# Designing a minibinder against SixA

How can a small helical protein grip a site built largely from loops, where charged side chains lie beside aromatic rings? Covering the rings removes them from water, which is favorable, but covering a charge is costly unless it finds a partner. Our target, the phosphohistidine phosphatase SixA from Pseudoalteromonas, poses this problem to a 70-residue binder.

Target sequence: MKTLRLVRHAKSSWQDASLDDFDRPLKPKGIRRVTKLAKILGPLLHVQLLTSPARRAFDTAQIIHTICMPNTPVLTLDKLYTFEPNELFSAMTRLELHCSDICVVTHNPAITAVANLLGAPDLDNVVTSGYVEFSANIQSWAQLSAKNTHYIRHLFLD

Starting binder: GFDFDFLRRVWSPGNFFAIVRIIRLNYGKMTEEEQKEAFAFLHELRKEYLKAMGDSVDADDVDDFLDNVI

This is the structural model for those sequences.
Amino acid sequence: MKTLRLVRHAKSSWQDASLDDFDRPLKPKGIRRVTKLAKILGPLLHVQLLTSPARRAFDTAQIIHTICMPNTPVLTLDKLYTFEPNELFSAMTRLELHCSDICVVTHNPAITAVANLLGAPDLDNVVTSGYVEFSANIQSWAQLSAKNTHYIRHLFLD
Amino acid sequence: GFDFDFLRRVWSPGNFFAIVRIIRLNYGKMTEEEQKEAFAFLHELRKEYLKAMGDSVDADDVDDFLDNVI
């Protein structure tokens, strides 16, 4: 039995049009919201945190890391910087990790589609700093599928 | 590919949110070059929408809506 946690990066800035999407920073409201999420989640001491390398995702992951799992290094995976649901799903099934629990920080619209594929209750949108949790009856991440994954809950803060 | 010139011609303050939704629905299927063009187009639309609406809208609410794309 493995646990999958999906997190959409925190609220980011659109104010500086000279930046590429990869480099968009978090807004102060985003930092506060994901800090609140992390405090609600509490200790996740054995969860491996994986993140897109995009600045907004990486900075979100660093906040979650500091509060929830400070002794487990954050892993950056280039393939998590994707907006396509099949690419996001494939990135997770290609993990060669032995850990039973992962938390993945990534992007819309891919995250919403993958969450619904894996059994979330037909969510219209995974909001920024949104969190969705699943339990999967698998022995390796390569086995992850809709048939062996169960939705547990989601947390979308105001 | 994706026709940003068409969207640029037909968009207005009245259909801003619909145009952004069209981009969201297609963004994952776009090539990397199309995604870069879509990103630039979203910035262009944001700028013109905020200019057209002035104090009638909160820029933070517009940015919240744009975050639903990427």
């Amino acid at each position: 039995m493995k646990t999958l946690r999906l997190v959409r990066h925190a609220k980011s800035s659109w104010q500086d049009a000279s930046l590429d999407d990869f480099d968009r920073p978090l807004k102060p409201k985003g930092i506060r919201r994901v800090t609140k999420l992390a405090k609600i989640l509490g200790p996740l001491l054995h969860v491996q945190l994986l993140t897109s390398p995009a600045r907004r995702a990486f900075d979100t992951a660093q906040i979650i890391h500091t509060i929830c799992m400070p002794n487990t290094p954050v892993l950056t995976l280039d393939k998590l910087y994707t907006f396509e649901p099949n690419e996001l799903f494939s990135a997770m099934t290609r993990l060669e990790l032995h850990c039973s629990d992962i938390c993945v920080v990534t992007h819309n619209p891919a995250i919403t589609a993958v969450a619904n594929l894996l059994g979330a209750p037909d969510l219209d949108n995974v909001v920024t700093s949104g969190y969705v949790e699943f339990s999967a009856n698998i022995q390796s991440w390569a086995q992850l599928s809709a048939k062996n994954t169960h939705y547990i809950r989601h947390l979308f803060l105001d | 590919g994706f026709d940003f010139d068409f969207l640029r011609r037909v968009w207005s303050p009245g259909n801003f949110f619909a145009i952004v939704r069209i981009i969201r629905l297609n963004y994952g299927k776009m090539t990397e070059e199309e995604q870069k063009e879509a990103f630039a187009f979203l910035h262009e639309l944001r700028k013109e929408y905020l200019k057209a609406m002035g104090d009638s809208v909160d820029a933070d609410d517009v940015d919240d809506f744009l975050d639903n794309v990427i």

All structures and changes in binding described here come from computation, not from experiment. Each variant is built on and compared with the reference, the best design up to that point.

## Around the target's aromatic rings

What happens when I70A trims the binder's last residue?

Prediction: binding is essentially unchanged. Ile70 packs against the target's Trp14 and Phe83, and its backbone hydrogen-bonds to His9 and Arg56. Alanine keeps only the Phe83 contact, while binder Asn68 gains a hydrogen bond to target Asn108, which may compensate. The reference keeps isoleucine.

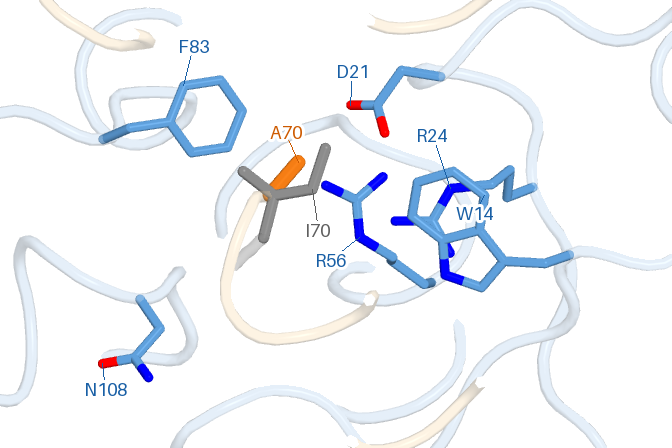
I70A near target Trp14, Arg56 and Phe83, with the old side chain in gray, the new one in orange and target residues in blue. Only one of the repeated predictions is pictured each time, with dashes for its possible hydrogen bonds; the text counts only contacts that most of the models share.

Does adding a hydroxyl through F39Y, in helix 3, make a difference?

Prediction: the effect is positive. Like phenylalanine, tyrosine lies against the target's Trp14, Asp20, Asp21 and Arg24, but it also hydrogen-bonds to the backbone of Leu19. The likely advantage is a new polar contact at no cost in packing. Tyr39 enters the reference.

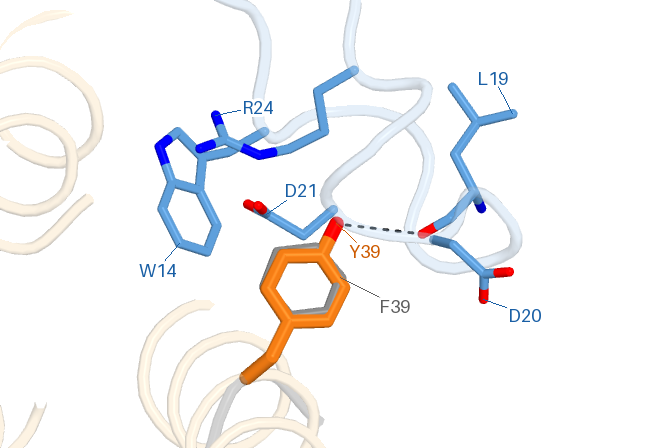
F39Y among target Trp14, Leu19, Asp20, Asp21 and Arg24.

What does D64E/N68D do in helix 4?

Prediction: the pair is neutral and is not kept. Glu64 preserves the salt bridge to target Lys11. Asp68 trades hydrogen bonds with Asn108 and Asn125 for a salt bridge to Arg8. Meanwhile binder Asp67 leaves target Thr128, and Ile70 loses its backbone bonds to His9 and Arg56, so gains and losses may cancel.

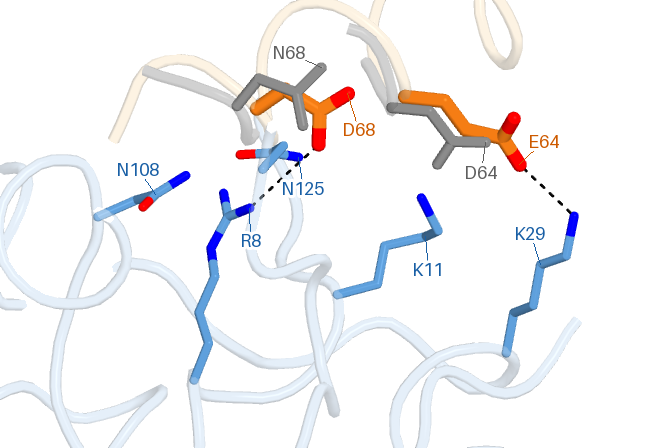
D64E/N68D with target Arg8, Lys11, Asn108 and Asn125.

How does G28K fare in helix 2?

Prediction: the variant is far less likely to bind, and is dropped. Gly28 only grazes the target's Phe83, Glu84 and Pro109. With lysine, the model finds no reliable placement for the binder. Although a nearby glutamate might seem inviting, there is probably too little room for a long side chain.

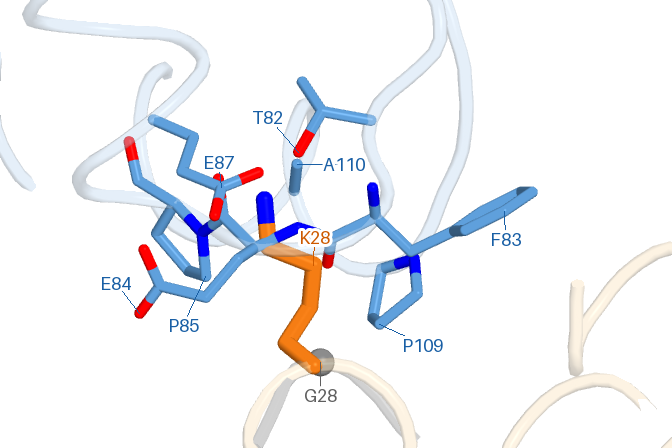
G28K overlaid on the reference pose, near target Phe83, Glu84 and Pro109.

What follows from enlarging a ring in helix 3 with H43W?

Prediction: binding is reduced. His43 rests against the target's Trp14 and Ala17, whereas the tryptophan variant has no dependable binding geometry. The larger ring may not fit a space that suits histidine, which stays.

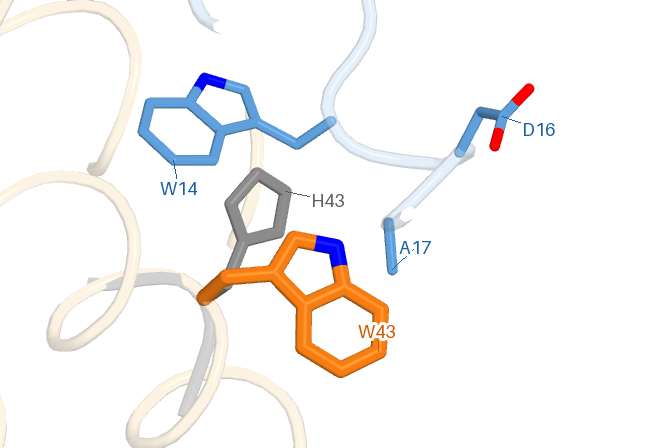
H43W beside target Trp14, Asp16 and Ala17.

## Along helices 3 and 4

What if N68L replaces an amide in helix 4 with a hydrocarbon?

Prediction: binding is greatly improved. Leucine keeps the backbone hydrogen bond to target Asn108 and packs against Asn125 instead of hydrogen-bonding to it. Binder Arg24 gains a bond to the backbone of target Asp124. Binder Asp67 exchanges the target's Ser12 and Arg24 for Lys11, and Asp63 loses its salt bridge to Lys27.

Leucine favors helices and is easier to remove from water than asparagine. Either property could contribute, as could the rearranged contacts. Leu68 is carried forward.

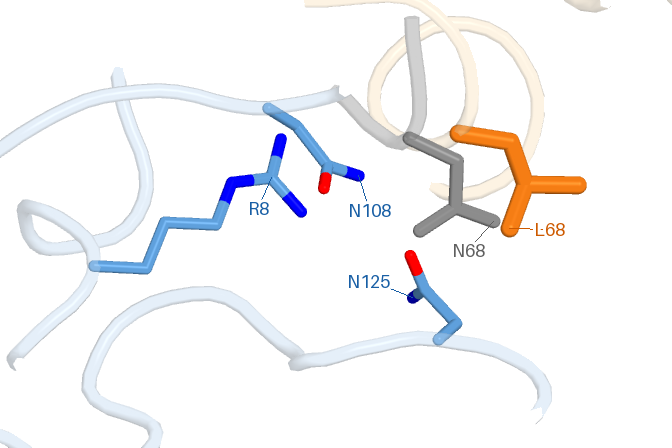
N68L with target Arg8, Asn108 and Asn125.

Does it matter when L42M swaps nonpolar side chains in helix 3?

Prediction: the mutation is beneficial and joins the reference. Both residues pack on target Trp14, so the contacts do not explain the gain. Unbranched, flexible methionine may simply follow the ring's surface more closely.

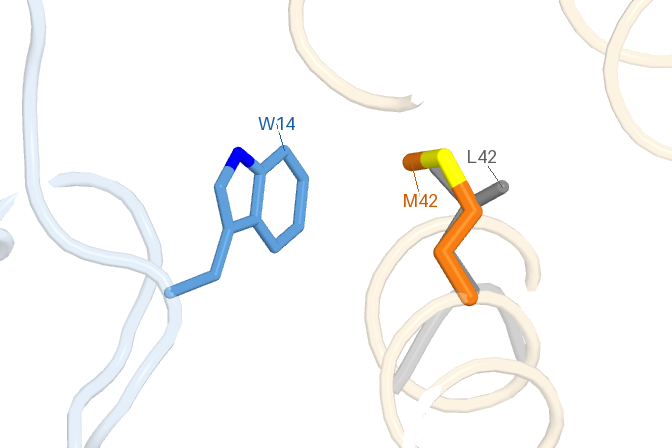
L42M beside target Trp14.

What is the effect of removing a helix 4 carboxylate with D64A?

Prediction: binding stays about the same. The salt bridge to target Lys11 disappears, as does a hydrogen bond from binder Arg24 to target Asn125. Binder Asp60 and Asp67 also pair with Lys11 in the reference, which may make Asp64 redundant. The mutation is not adopted.

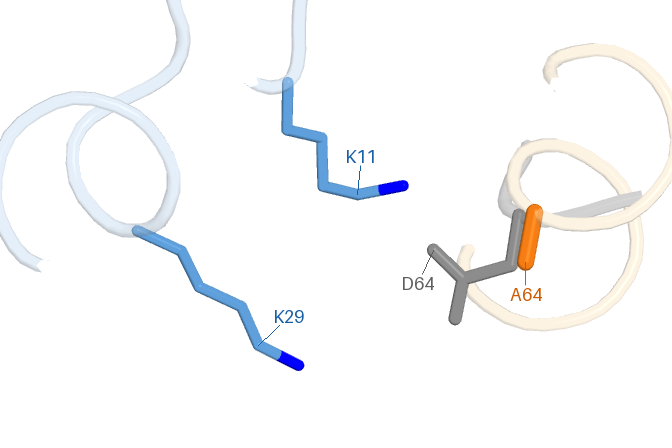
D64A near target Lys11 and Lys29.

How does K47A/F65V, spanning helices 3 and 4, compare?

Prediction: binding is improved, and both mutations are retained. Neither position touches the target consistently, before or after, but binder Asp63 regains its salt bridge to target Lys27. A small adjustment of the binder's helices could be responsible. We cannot tell which mutation contributes.

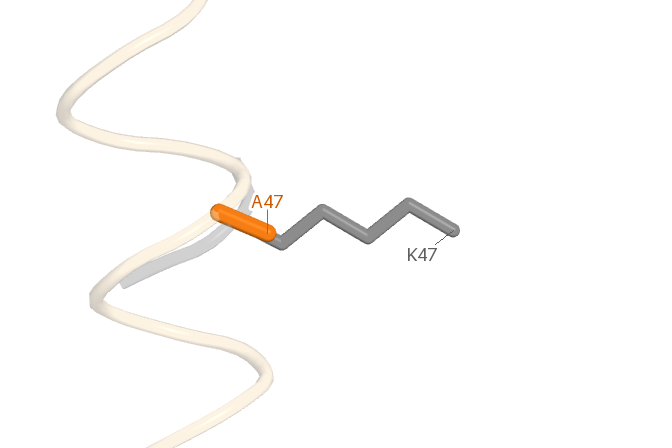
K47A, with no target residue close enough to draw.

## Helix 4 and the surrounding positions

What comes of A59E/D67N, which adds an acid to helix 4 and removes another?

Prediction: the effect is negative, so the reference stands. Glu59 forms a hydrogen bond to target Gln15, where alanine had no lasting contact. Asn67 keeps the backbone bond to Arg8 and the hydrogen bond to Trp14, but loses the salt bridge to Lys11. That loss is a plausible cause, though this pair alone cannot establish it.

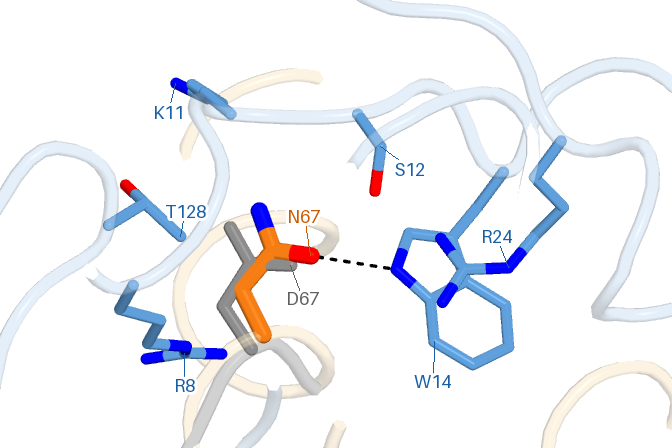
D67N with target Arg8, Lys11, Ser12 and Trp14.

Does reversing a charge in helix 3 with E32K change anything?

Prediction: the mutation is neutral and is left out. Neither glutamate nor lysine engages the target steadily, so the sign of this charge seems to matter little.

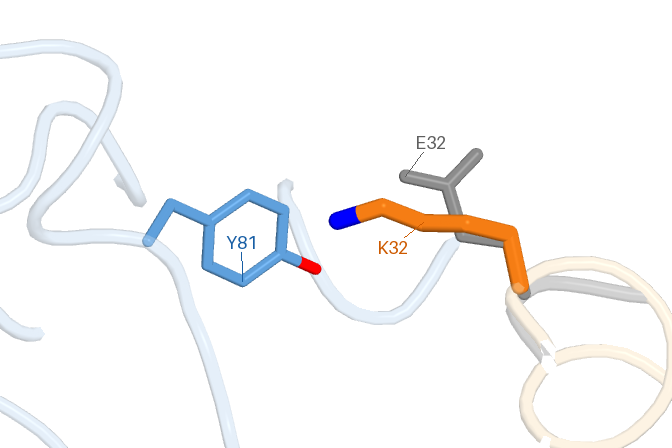
E32K near target Tyr81.

What does D67N do by itself?

Prediction: it is deleterious. The bonds to target Arg8 and Trp14 again survive while the Lys11 salt bridge goes. Binder Asp60 also loses target Lys29, and Leu68 comes away from Asn125. Asparagine has nearly the shape of aspartate, which points to charge as the useful property. Asp67 stays.

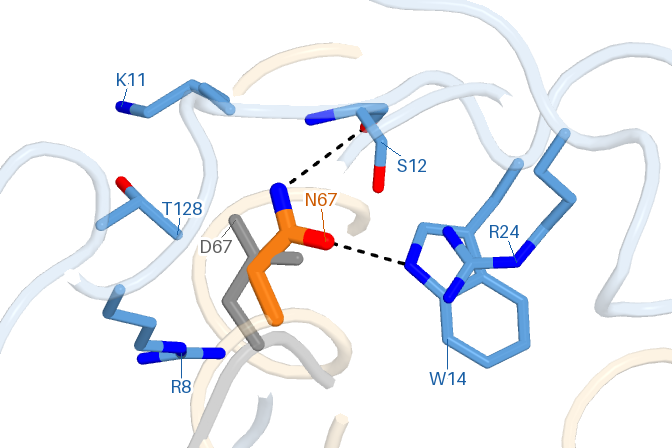
D67N among target Arg8, Lys11, Trp14 and Arg24.

What about S12R, in a loop of the binder?

Prediction: there is no appreciable change. Even the long arginine finds no regular partner on the target, and presumably remains in solvent. The reference keeps serine.

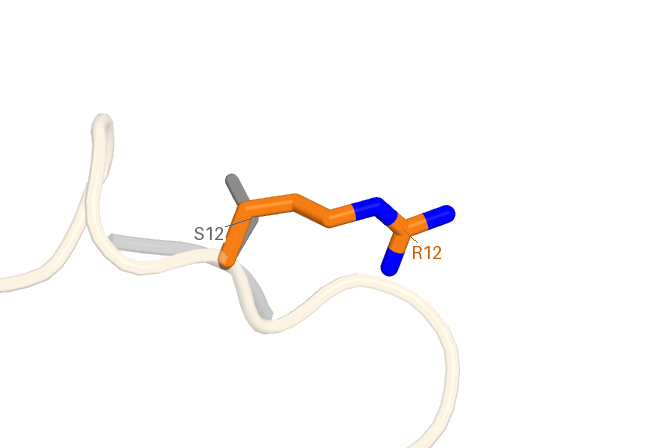
S12R, with no target residue within drawing range.

Does moving a side-chain branch with I23L affect helix 2?

Prediction: binding is unchanged, and isoleucine remains. Neither isomer makes persistent contact with the target. Binder Ile70 loses its backbone bond to target His9, apparently at little cost.

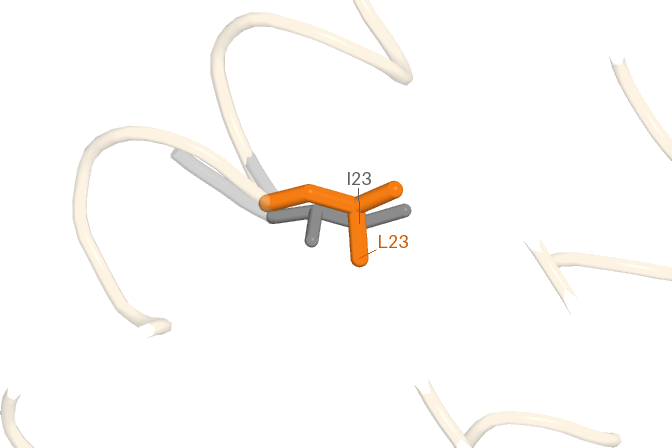
I23L, shown without target residues because none is close enough.

How does A59E behave alone?

Prediction: it is neutral and is not retained. Glu59 now merely brushes target Gln15, and binder Asp60 loses its salt bridge to Lys11. Together with the result for D67N alone, this suggests that position 67 accounts for the penalty of the earlier pair.

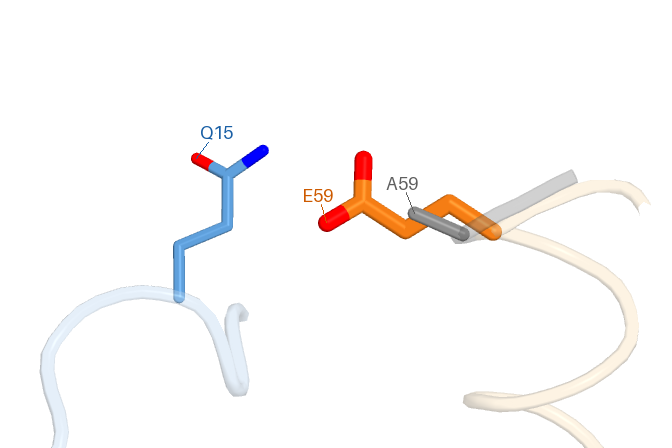
A59E beside target Gln15.

What happens when V62A shortens a helix 4 side chain?

Prediction: the variant is about as likely to bind as the reference, which keeps valine. Neither residue has a stable target contact. The salt bridge from binder Asp60 to target Lys11 again disappears without evident harm.

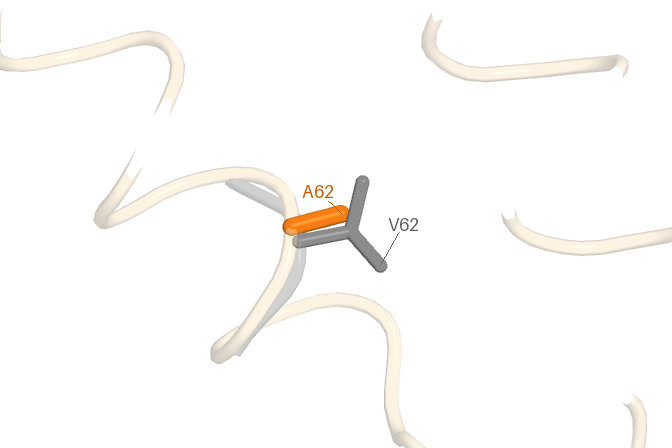
V62A, with no target residue near enough to show.

How do the neighboring mutations D67N/L68R work together?

Prediction: binding is reduced, and neither is kept. Arg68 still packs on target Asn125, adding a salt bridge to Asp124 and a backbone bond to Asn108. Asn67 gains hydrogen bonds to target Ser12, and Ile70's backbone bonds to target Arg24 and Arg56. However, binder positions 60 and 67 both lose their salt bridges to Lys11.

New contacts therefore need not mean better predicted binding. Since D67N is unfavorable alone, we cannot blame the arginine, but it does not rescue the variant.

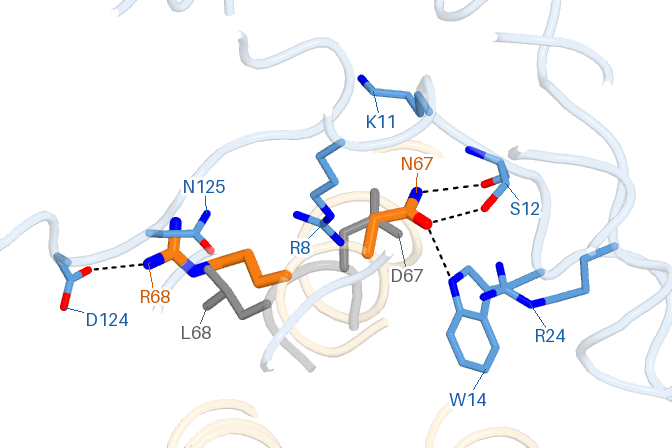
D67N/L68R with target Lys11, Ser12, Asp124 and Asn125.

What if L66R puts a positive charge into helix 4?

Prediction: the effect is strongly negative. Leu66 packs against target Trp14, and with arginine the model cannot settle on a convincing complex. Arginine can stack on aromatic rings, but here it probably disrupts a close nonpolar fit and brings positive charge toward a basic patch. Leucine stays.

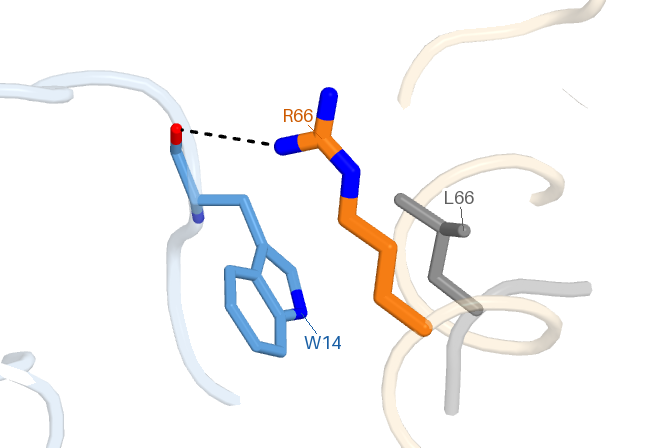
L66R beside target Trp14.

And what does D63A, a turn earlier in that helix, do?

Prediction: binding is greatly reduced, so aspartate is retained. Asp63 both packs on target Trp14 and pairs with Lys27. Alanine loses the salt bridge and makes only glancing contact with Trp14 and Lys11. Recall that N68L improves predicted binding despite losing this same bridge, so Asp63 probably matters for its packing as well as its charge.

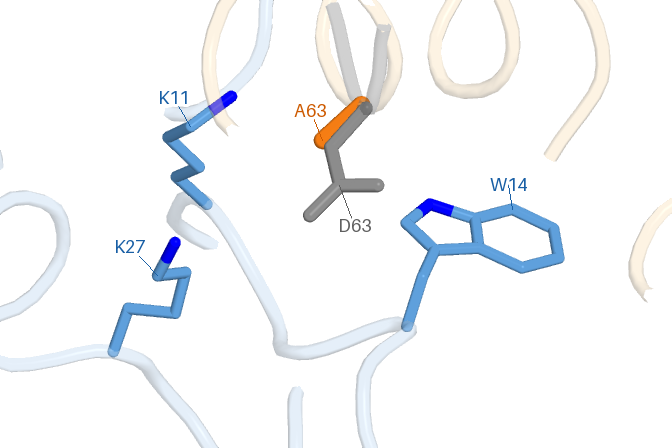
D63A near target Lys11, Trp14 and Lys27.

## The interface as a whole

The best design carries F39Y/L42M/K47A/F65V/N68L. It is predicted to bind far better than the starting binder, and its interface is modelled with confidence.

Final binder: GFDFDFLRRVWSPGNFFAIVRIIRLNYGKMTEEEQKEAYAFMHELRAEYLKAMGDSVDADDVDDVLDLVI

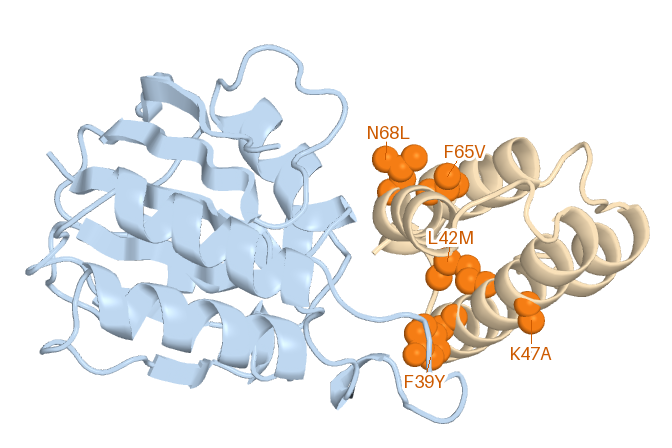
The final complex, with the target in pale blue, the binder in pale orange and side chains that differ from the start as orange spheres.

What, then, does SixA want from a binder? The predictions favor a close fit around its Trp14, supplied by binder Tyr39, Met42, His43, Arg46, Asp63, Leu66 and Ile70. They prefer an aromatic ring with a hydroxyl at 39, methionine over leucine at 42, a modest ring at 43 and a nonpolar side chain at 66.

They also favor an acidic face on helix 4, opposite the target's Lys11, Lys27 and Lys29. Aspartates at 63 and 67 matter, whereas Asp64 is dispensable. Leucine at 68, against target Asn125, gives the clearest gain. Binder Tyr27 covers target Phe83 and Pro109, and binder Arg24 reaches the backbone of Asp124, though neither is tested by mutation. Away from the interface most mutations are neutral, with the Ala47/Val65 pair the favorable exception.

The predictions argue against a long side chain in place of Gly28, a bulkier ring at 43, a positive charge at 66, and removing the carboxylate at either 63 or 67.